# Editing an antibody Fv against a DUF3617 family protein

The target was a DUF3617 family protein from the Rhizobium/Agrobacterium group. All structures and changes in binding described here came from computation, not experiment.

Target sequence: MKCCLYTAIALTYLGITGAAFADETPFLQSLAGDWIGGGMMKRSTSSSPINLDCNFKTQASGEALSMKGTCRGMIVITRAVSASIKANGTQYAGTYIGPSGGISGLQGKRSGEAINLAVRWSRVINGDRSATMTIQRVDANAIRIRTVDKDPTSGQQVVTSEINLRRD

Starting Fv: VH: QVQLKESGPGILQPSQTLSLTCSFSGFSLSEELVQVSWIRQPSGKGLEWLAHINDFDEKSYNPSLKSRLKISKDTSNNQVFLKITSVDTADTATYYCVQISEGYWGQGTSVTVSS VL: DIVLTQSPGSLAVSLGQRATISCRASESLSKAFGKSMHWYQQKPGQPPKLLIYRASTRFSGIPDRFSGSGSRTDFTLTINPVEADDVATYYCQQQDGDIFTFGAGTKLEIK

Modelled complex:
Amino acid sequence: MKCCLYTAIALTYLGITGAAFADETPFLQSLAGDWIGGGMMKRSTSSSPINLDCNFKTQASGEALSMKGTCRGMIVITRAVSASIKANGTQYAGTYIGPSGGISGLQGKRSGEAINLAVRWSRVINGDRSATMTIQRVDANAIRIRTVDKDPTSGQQVVTSEINLRRD
Amino acid sequence: QVQLKESGPGILQPSQTLSLTCSFSGFSLSEELVQVSWIRQPSGKGLEWLAHINDFDEKSYNPSLKSRLKISKDTSNNQVFLKITSVDTADTATYYCVQISEGYWGQGTSVTVSS
Amino acid sequence: DIVLTQSPGSLAVSLGQRATISCRASESLSKAFGKSMHWYQQKPGQPPKLLIYRASTRFSGIPDRFSGSGSRTDFTLTINPVEADDVATYYCQQQDGDIFTFGAGTKLEIK
Repeated sequence: MKCCLYTAIALTYLGITGAAFADETPFLQSLAGDWIGGGMMKRSTSSSPINLDCNFKTQASGEALSMKGTCRGMIVITRAVSASIKANGTQYAGTYIGPSGGISGLQGKRSGEAINLAVRWSRVINGDRSATMTIQRVDANAIRIRTVDKDPTSGQQVVTSEINLRRD
Repeated sequence: QVQLKESGPGILQPSQTLSLTCSFSGFSLSEELVQVSWIRQPSGKGLEWLAHINDFDEKSYNPSLKSRLKISKDTSNNQVFLKITSVDTADTATYYCVQISEGYWGQGTSVTVSS
Repeated sequence: DIVLTQSPGSLAVSLGQRATISCRASESLSKAFGKSMHWYQQKPGQPPKLLIYRASTRFSGIPDRFSGSGSRTDFTLTINPVEADDVATYYCQQQDGDIFTFGAGTKLEIK
């Protein structure tokens, strides 16, 4: 059966208040800095990729990470994006604000060197409001941000953006 | 084949409202990452940017003319519009619409504000 | 707001020589990633034609003798060698997000 909304997730932490906490602070601090790079994005799962050049500034404070970026594509296209995520143990929650100003939800967890996030878009994109986003620490000086969405016609998973950043 | 065609009144009187239309062919305003600007050029003079509408329908205007300008689009008819209120002879120019994100220019339309 | 100072206002160059056109912005473009400089050519009776975008990238179909350079506040269009077909007015254009500003233009003539 297609099942429950994420509305119950907040209640799952009531039983863990006395347990040892995972400390995400060192991992998040390792992502802080000024970053430059680029990659690609697609307008939709069926569109051709658009090459991007990007700058990001990231700030870590405790178990929170703030990411702000600007990307340029085509001749004159400039897009500002931001994300804010907060850890509670290994669980992450936050928001993504895209170029249109819509607020999308982020929720997930870290596994190894990657924070794996379910995305709930502010509106329907590629047939529904769902996608996945990965923030991966590739090494001490490299981060990859990748979004995967499902093609509504074929049902296949498509990388709709990938931004590779190096420390500036 | 992308084409942009400007149309307008040709001649109008001071204090009237100038209305310009840009008609697109070869692209749809609803299906492309399309951003449109209006740019004008008085005879023998330089280029002046007037207004811009991006693919999120956000509008931007030349600050010196902002109170007189309105840009809009009609996605269903594949058209972008510019209105300039309270015209005078300084508004006499060739007016261009430009699909600026990919560099497509219209041929321009001549507008004369006769005294 | 942004002021672009384009120099010289006119320029006469012999065929085969180098032409250099300068554009100075009142605010640094390197402070914000959303700012860019573009260059256009306009021949009489024609709409402008994009030559260079983002300071140094040639637009499709533009020959290698056109090049752009510069950063922060100082930008240069170089035509080398100048050919007869290059007689035109050249404009720089600053982009700041969705706001655009043109320079006053530089008229290129052949001696």

Binder residues are labelled HC (heavy chain) or LC (light chain), and residues without a chain label belong to the target. Numbering is sequential along each chain and follows no antibody scheme.

The starting design sat around a hydrophobic stretch of the target, Met74 to Ile77. LC Leu50, LC Tyr53 and LC Phe59 surrounded Ile75, whose backbone formed a hydrogen bond with that of HC Ser101. HC Ile100, LC Gln95 and LC Phe100 met Val76, while HC Leu33 lay against Met74 and Ile77. Salt bridges joined HC Asp55 to Arg79 and LC Arg54 to Asp53. This design was the first lead, and each round was built on and compared with the current lead.

## Round 1: HC F56I

HC F56I, in CDR-H2, was predicted to be harmless but no improvement. The phenylalanine had rested against Arg79, Pro99 and Ser100, whereas isoleucine made no lasting contact, and HC Leu33 also lost touch with Arg43. That these losses cost so little suggested that the ring contributed little. The starting design remained the current lead.

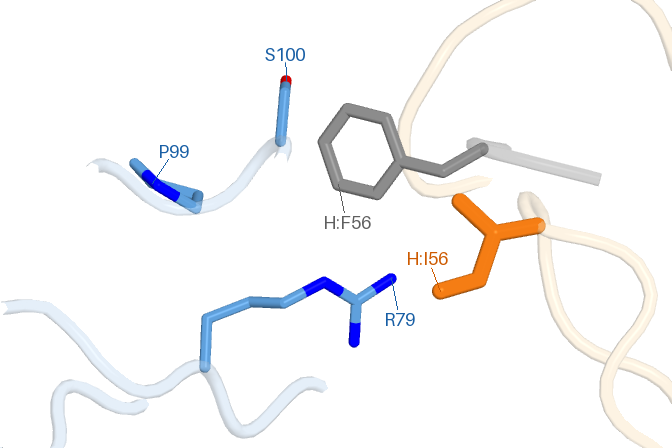
HC F56I beside target Arg79, Pro99 and Ser100, with the old side chain in gray, the new one in orange and target residues in blue. Throughout, dashed lines are the polar contacts of just the one model drawn; the text counts only contacts that most of the models share.

## Round 2: LC Y53L

With the framework edit LC Y53L, the Fv was predicted to bind more weakly. The tyrosine had lain against Ile75, and its broad ring may have covered that side chain better than leucine could. The variant had no reliable pose, so this explanation stayed tentative. The edit was dropped.

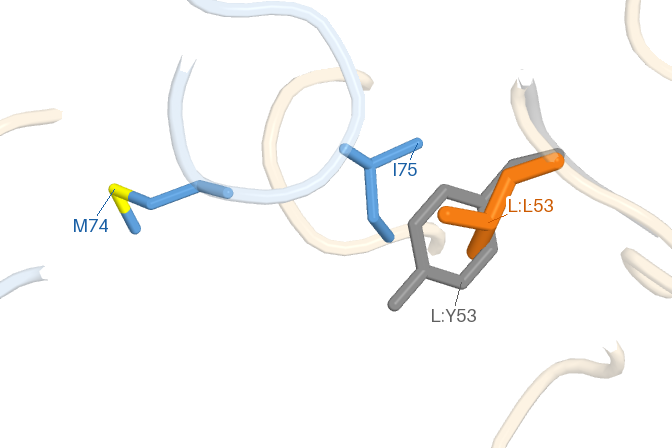
LC Y53L laid onto the earlier design's pose, near target Met74 and Ile75.

## Round 3: HC L33F

HC L33F, in CDR-H1, was predicted to be helpful. Phenylalanine kept the leucine's contacts with Arg43, Met74 and Ile77 and also reached Met41, Ile50 and Pro99. The larger ring probably filled out a mostly hydrophobic patch that leucine had only partly covered. Nearby, HC Glu32 gained a hydrogen bond to Ser100, while HC Phe56 lost contact with Pro99. This variant became the current lead.

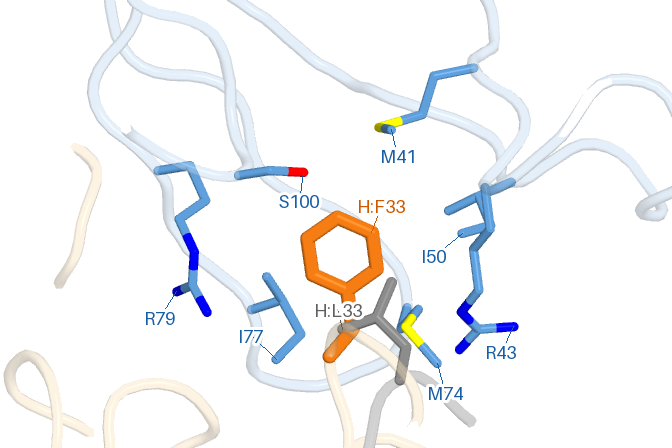
HC L33F among target Met41, Arg43, Ile50, Met74 and Ile77.

## Round 4: HC F56L/I100H

The variant carrying HC F56L/I100H, in CDR-H2 and CDR-H3 respectively, was expected to be a stronger binder. Each new side chain kept its predecessor's partner, with HC Leu56 against Arg79 and HC His100 against Val76, and HC Glu32 newly leaned on Arg43. These similar contacts did not clearly explain the gain, and neither edit could be credited alone. Both were carried forward.

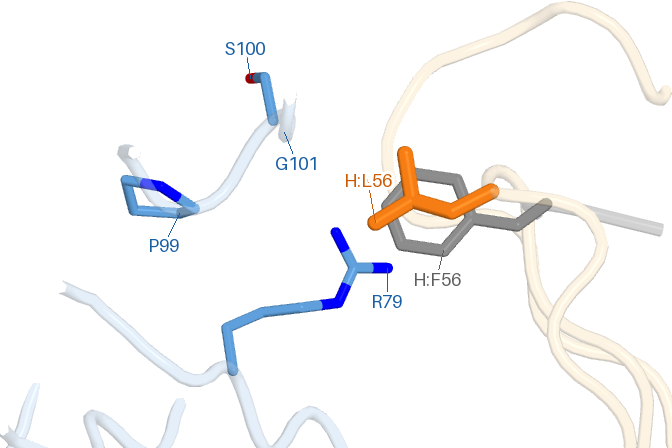
HC F56L with target Arg79, Pro99, Ser100 and Gly101.

## Round 5: HC S101W

HC S101W, in CDR-H3, was predicted to be very harmful. The serine had nestled against Met74 and Ile77 while its backbone hydrogen-bonded to that of Ile75. No dependable pose emerged with tryptophan. A bond between backbones requires close approach, so there was probably no room for a bulky indole. The current lead kept its serine.

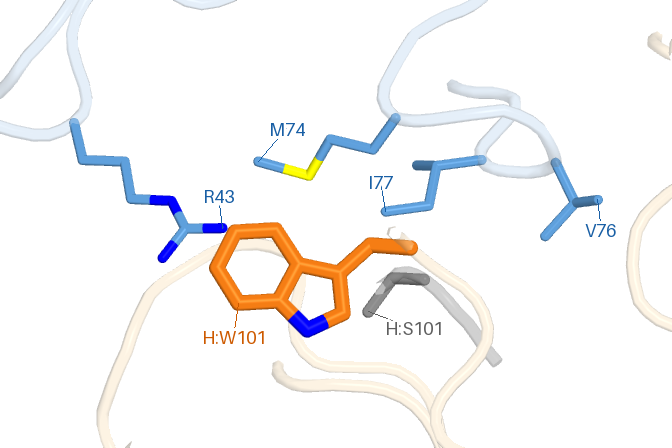
HC S101W near target Arg43, Met74, Val76 and Ile77.

## Round 6: HC E102K

After the charge reversal HC E102K, in CDR-H3, the Fv was predicted to bind more weakly. Glutamate had rested on Met74, but lysine only grazed Ile75. The backbone hydrogen bonds from HC Ser101 to Ile75 and from HC Glu32 to Arg43 disappeared.

HC Gln35 gained contact with Val76 and LC Lys35 a backbone hydrogen bond to Arg72, apparently without making up the loss. A positive charge may have been unwelcome on this arginine-rich face. The edit was not kept.

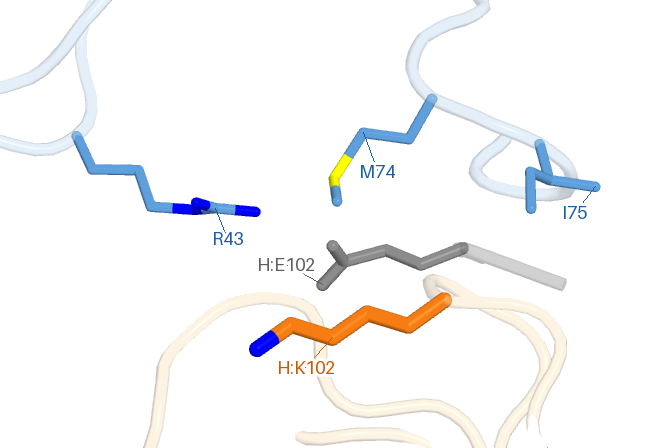
HC E102K beside target Arg43, Met74 and Ile75.

## Round 7: HC L56Y/LC S36Q

Together, HC L56Y/LC S36Q were predicted to be harmful. The tyrosine kept the leucine's contact with Arg79 and added Pro99 and Ser100. In CDR-L1, the glutamine preserved the serine's hydrogen bond to Arg72 and also lay along that residue.

However, HC Glu32 lost its hydrogen bond to Ser100, and HC Phe33 lost Pro99. The tyrosine may have displaced more useful CDR-H1 contacts, although the two edits were not separated. The current lead stayed as it was.

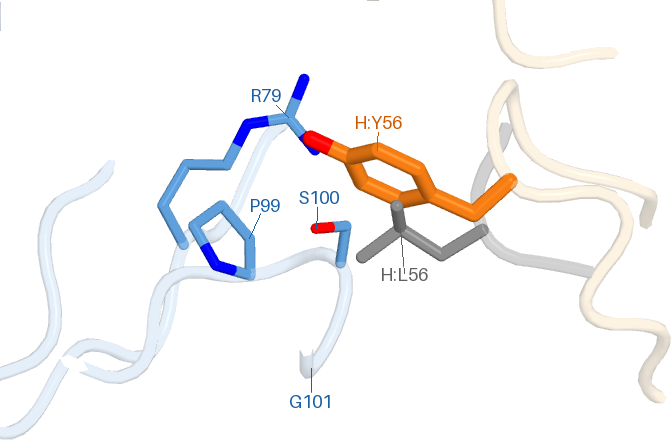
HC L56Y with target Arg79, Pro99, Ser100 and Gly101.

## Round 8: HC S101L/LC Y53W

The HC S101L/LC Y53W variant was expected to be a much weaker binder. Both original residues had engaged Ile75, the serine through its backbone and the tyrosine by packing, and the variant could not be placed with confidence. Crowding was a plausible cause, since both side chains grew. Each position had already responded poorly to a different replacement, so either could have been responsible. Both edits were discarded.

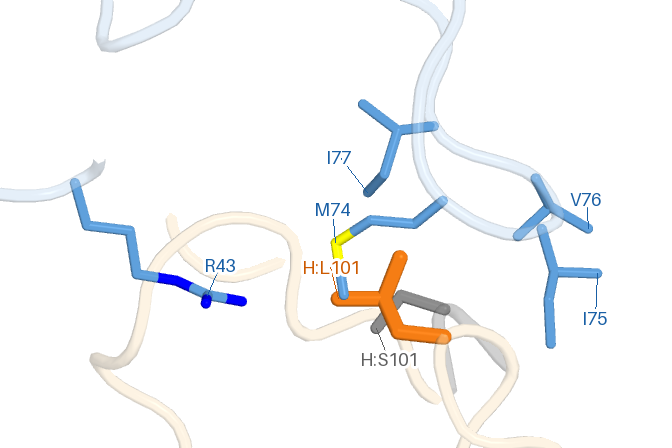
HC S101L laid onto the earlier design's pose, with target Arg43 and Met74 to Ile77.

## Round 9: LC F33L/R54K

LC F33L/R54K was predicted to be harmful. In CDR-L1, the phenylalanine had spread over Ile36, Asp53, Cys54, Asn55 and Arg72, whereas leucine merely brushed Asn55. In CDR-L2, lysine kept the salt bridge to Asp53 but gave up the arginine's packing against Arg72, along with that close approach of like charges. The backbone bond between HC Ser101 and Ile75 was also lost. The pair did not reveal which change mattered, and neither was kept.

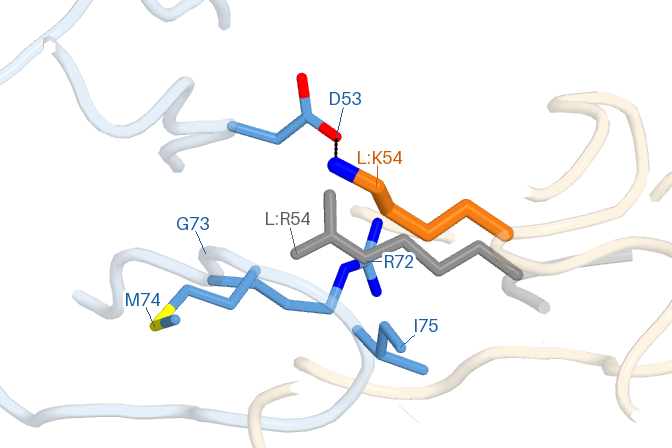
LC R54K near target Asp53, Arg72, Gly73, Met74 and Ile75.

## Round 10: LC F59Y

LC F59Y, in CDR-L2, left predicted binding about the same. Tyrosine lay against Ile75 just as phenylalanine had, suggesting that the ring supplied the contact and the hydroxyl added little. The current lead was unchanged.

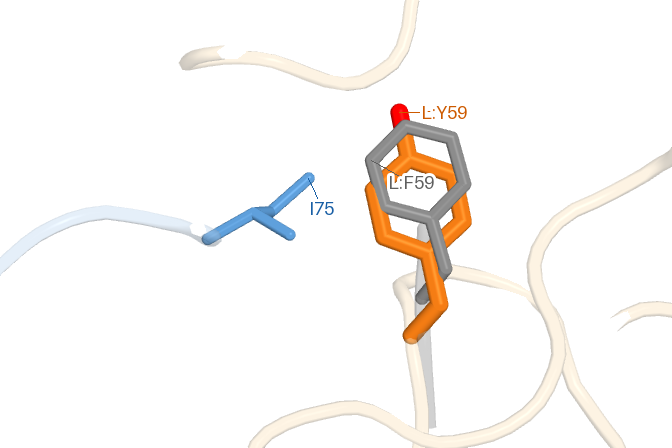
LC F59Y beside target Ile75.

## Round 11: LC F33Y

LC F33Y was predicted to be harmless, though no better. The phenylalanine's broad contact with Ile36, Asp53 to Asn55 and Arg72 gave way to no persistent contact at all, so the contacts did not explain the outcome. That packing may have been worth less than it looked, which cast some suspicion on LC R54K in round 9 without isolating it. The phenylalanine stayed.

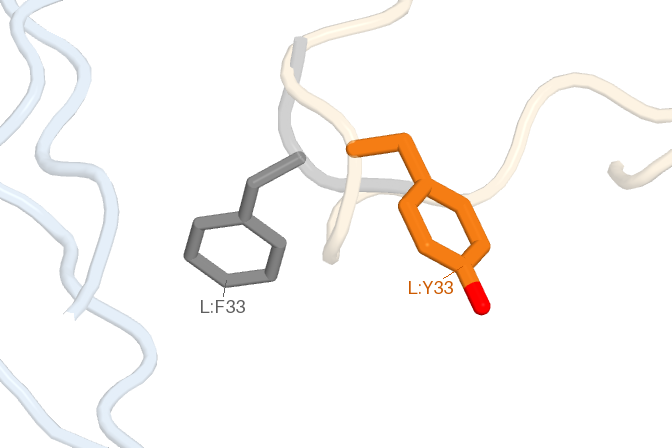
LC F33Y, with the old binder laid onto the new pose and no target residue close enough to draw.

## Round 12: HC E32Q

With HC E32Q, in CDR-H1, the Fv was predicted to bind much more tightly. Glutamine retained the glutamate's packing and backbone hydrogen bond with Arg43, as well as its hydrogen bond to Ser100. It added a hydrogen bond to the backbone of Arg43 and packing against Ser100. An amide can donate a hydrogen bond to a backbone carbonyl, which a carboxylate cannot, and this may explain why a neutral residue did better even beside an arginine.

Elsewhere, LC Ala32 gained contact with Thr70 and LC Phe33 with Cys71, while HC Phe33 lost Arg43. The variant became the current lead.

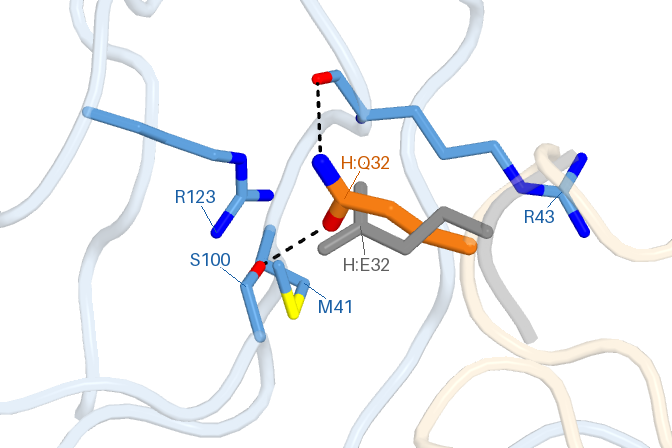
HC E32Q among target Met41, Arg43, Ser100 and Arg123.

## Round 13: HC E31D

HC E31D, also in CDR-H1, was predicted to make little difference. Neither glutamate nor aspartate touched the target consistently, so shortening the side chain while keeping its charge presumably left the interface undisturbed. The edit was not carried forward.

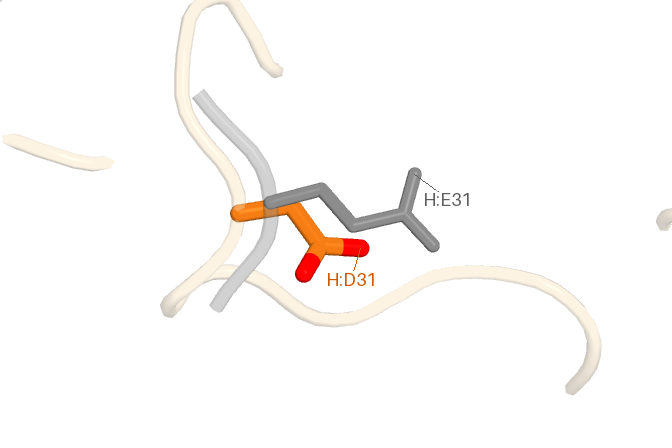
HC E31D, with no target residue near enough to be drawn.

## Round 14: HC E31D/Q35A

The CDR-H1 pair HC E31D/Q35A was expected to give a weaker binder. The aspartate again made no regular contact, and alanine scarcely reached Ile77, on which the glutamine had rested. HC Phe33 gained a backbone hydrogen bond to Arg43 and contact with Gly73, while LC Ala32 lost Thr70. Because HC E31D alone had been harmless, HC Q35A was the likely cause, perhaps by leaving a gap beside Ile77. The pair was dropped.

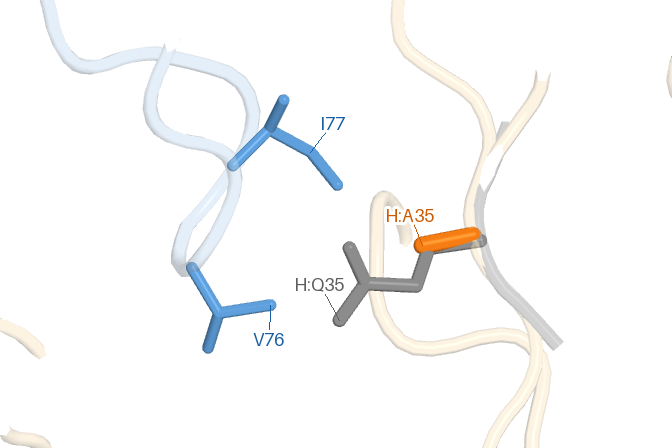
HC Q35A next to target Val76 and Ile77.

## Round 15: HC G103I/LC F59Y

HC G103I/LC F59Y was predicted to be very harmful. The CDR-H3 glycine had only skimmed Ile75, whereas isoleucine pressed against Ile75 and Val76, and the LC ring stayed on Ile75. HC Ser101 gained contact with Met74 and LC Phe33 with Ile36. However, HC Ser101 lost its backbone bond to Ile75, HC Gln32 its bond to the Arg43 backbone, and HC Glu102 its contact with Met74.

LC F59Y had been harmless on an earlier lead, which pointed to HC G103I. A branched side chain in place of glycine probably distorted the loop. Neither edit was kept.

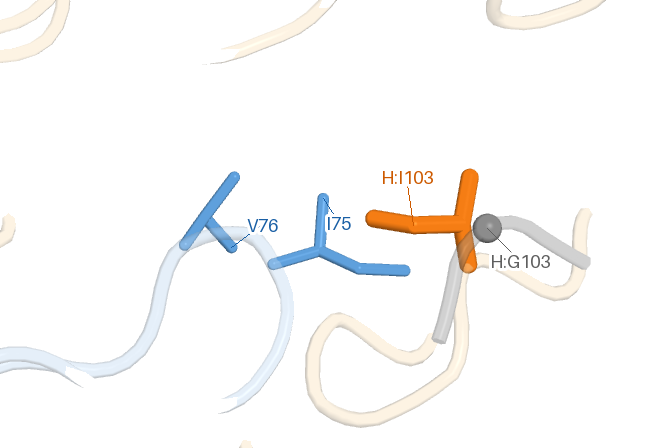
HC G103I beside target Ile75 and Val76.

## Round 16: HC H52Y/LC D98N

With HC H52Y/LC D98N, in CDR-H2 and CDR-L3, the Fv was predicted to bind far more weakly. Neither position had a stable target contact before or after, and the only contact lost was between LC Ala32 and Thr70. This did not account for so large an effect, nor could the edits be separated. The current lead was retained.

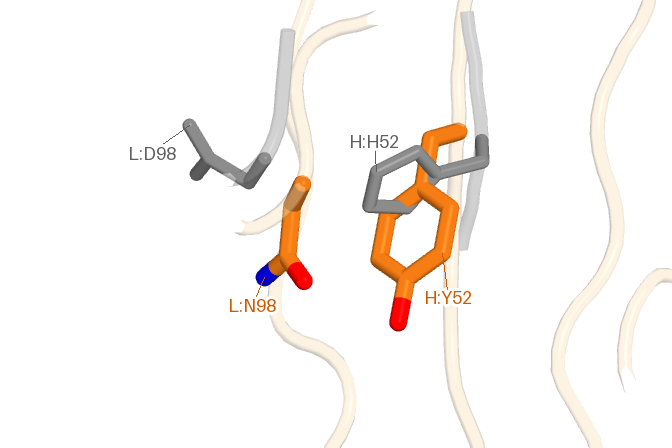
HC H52Y/LC D98N, with the old binder laid onto the new pose and no target residue close enough to draw.

## The final design

The best design overall was the lead from round 12, carrying HC E32Q/L33F/F56L/I100H with an unchanged LC. It was predicted to bind much more tightly than the starting design, and its interface was modelled with confidence.

Final Fv: VH: QVQLKESGPGILQPSQTLSLTCSFSGFSLSEQFVQVSWIRQPSGKGLEWLAHINDLDEKSYNPSLKSRLKISKDTSNNQVFLKITSVDTADTATYYCVQHSEGYWGQGTSVTVSS VL: DIVLTQSPGSLAVSLGQRATISCRASESLSKAFGKSMHWYQQKPGQPPKLLIYRASTRFSGIPDRFSGSGSRTDFTLTINPVEADDVATYYCQQQDGDIFTFGAGTKLEIK

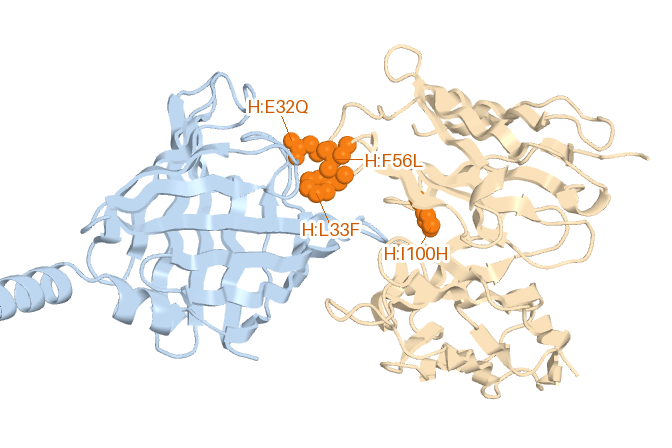
The whole final complex, with the target in pale blue, the binder in pale orange and side chains that differ from the start as orange spheres.

## What this target wants from a binder

The predictions favored a close fit around target Met74 to Ile77. That meant a small serine at HC 101, with its backbone bonded to Ile75, followed by glutamate at HC 102 and glycine at HC 103. Tyrosine at LC 53 covered Ile75, alongside either phenylalanine or tyrosine at LC 59, and glutamine at HC 35 supported Ile77.

The clearest predicted gains came in CDR-H1, from a neutral amide at HC 32 bonding to Arg43 and Ser100, and an aromatic ring at HC 33 reaching Met41, Ile50 and Pro99. HC Leu56 and HC His100 were favored as a pair. The salt bridges from HC Asp55 to Arg79 and from LC Arg54 to Asp53 remained in the final design, though their worth was never isolated.

The predictions argued against bulk at HC 101 and probably HC 103, lysine at HC 102, leucine at LC 53, and probably alanine at HC 35. They also disfavored changing HC His52 and LC Asp98 together, despite their lack of direct contact. Extra packing was not favored when it came at the expense of hydrogen bonds to target Ile75, Arg43 or Ser100.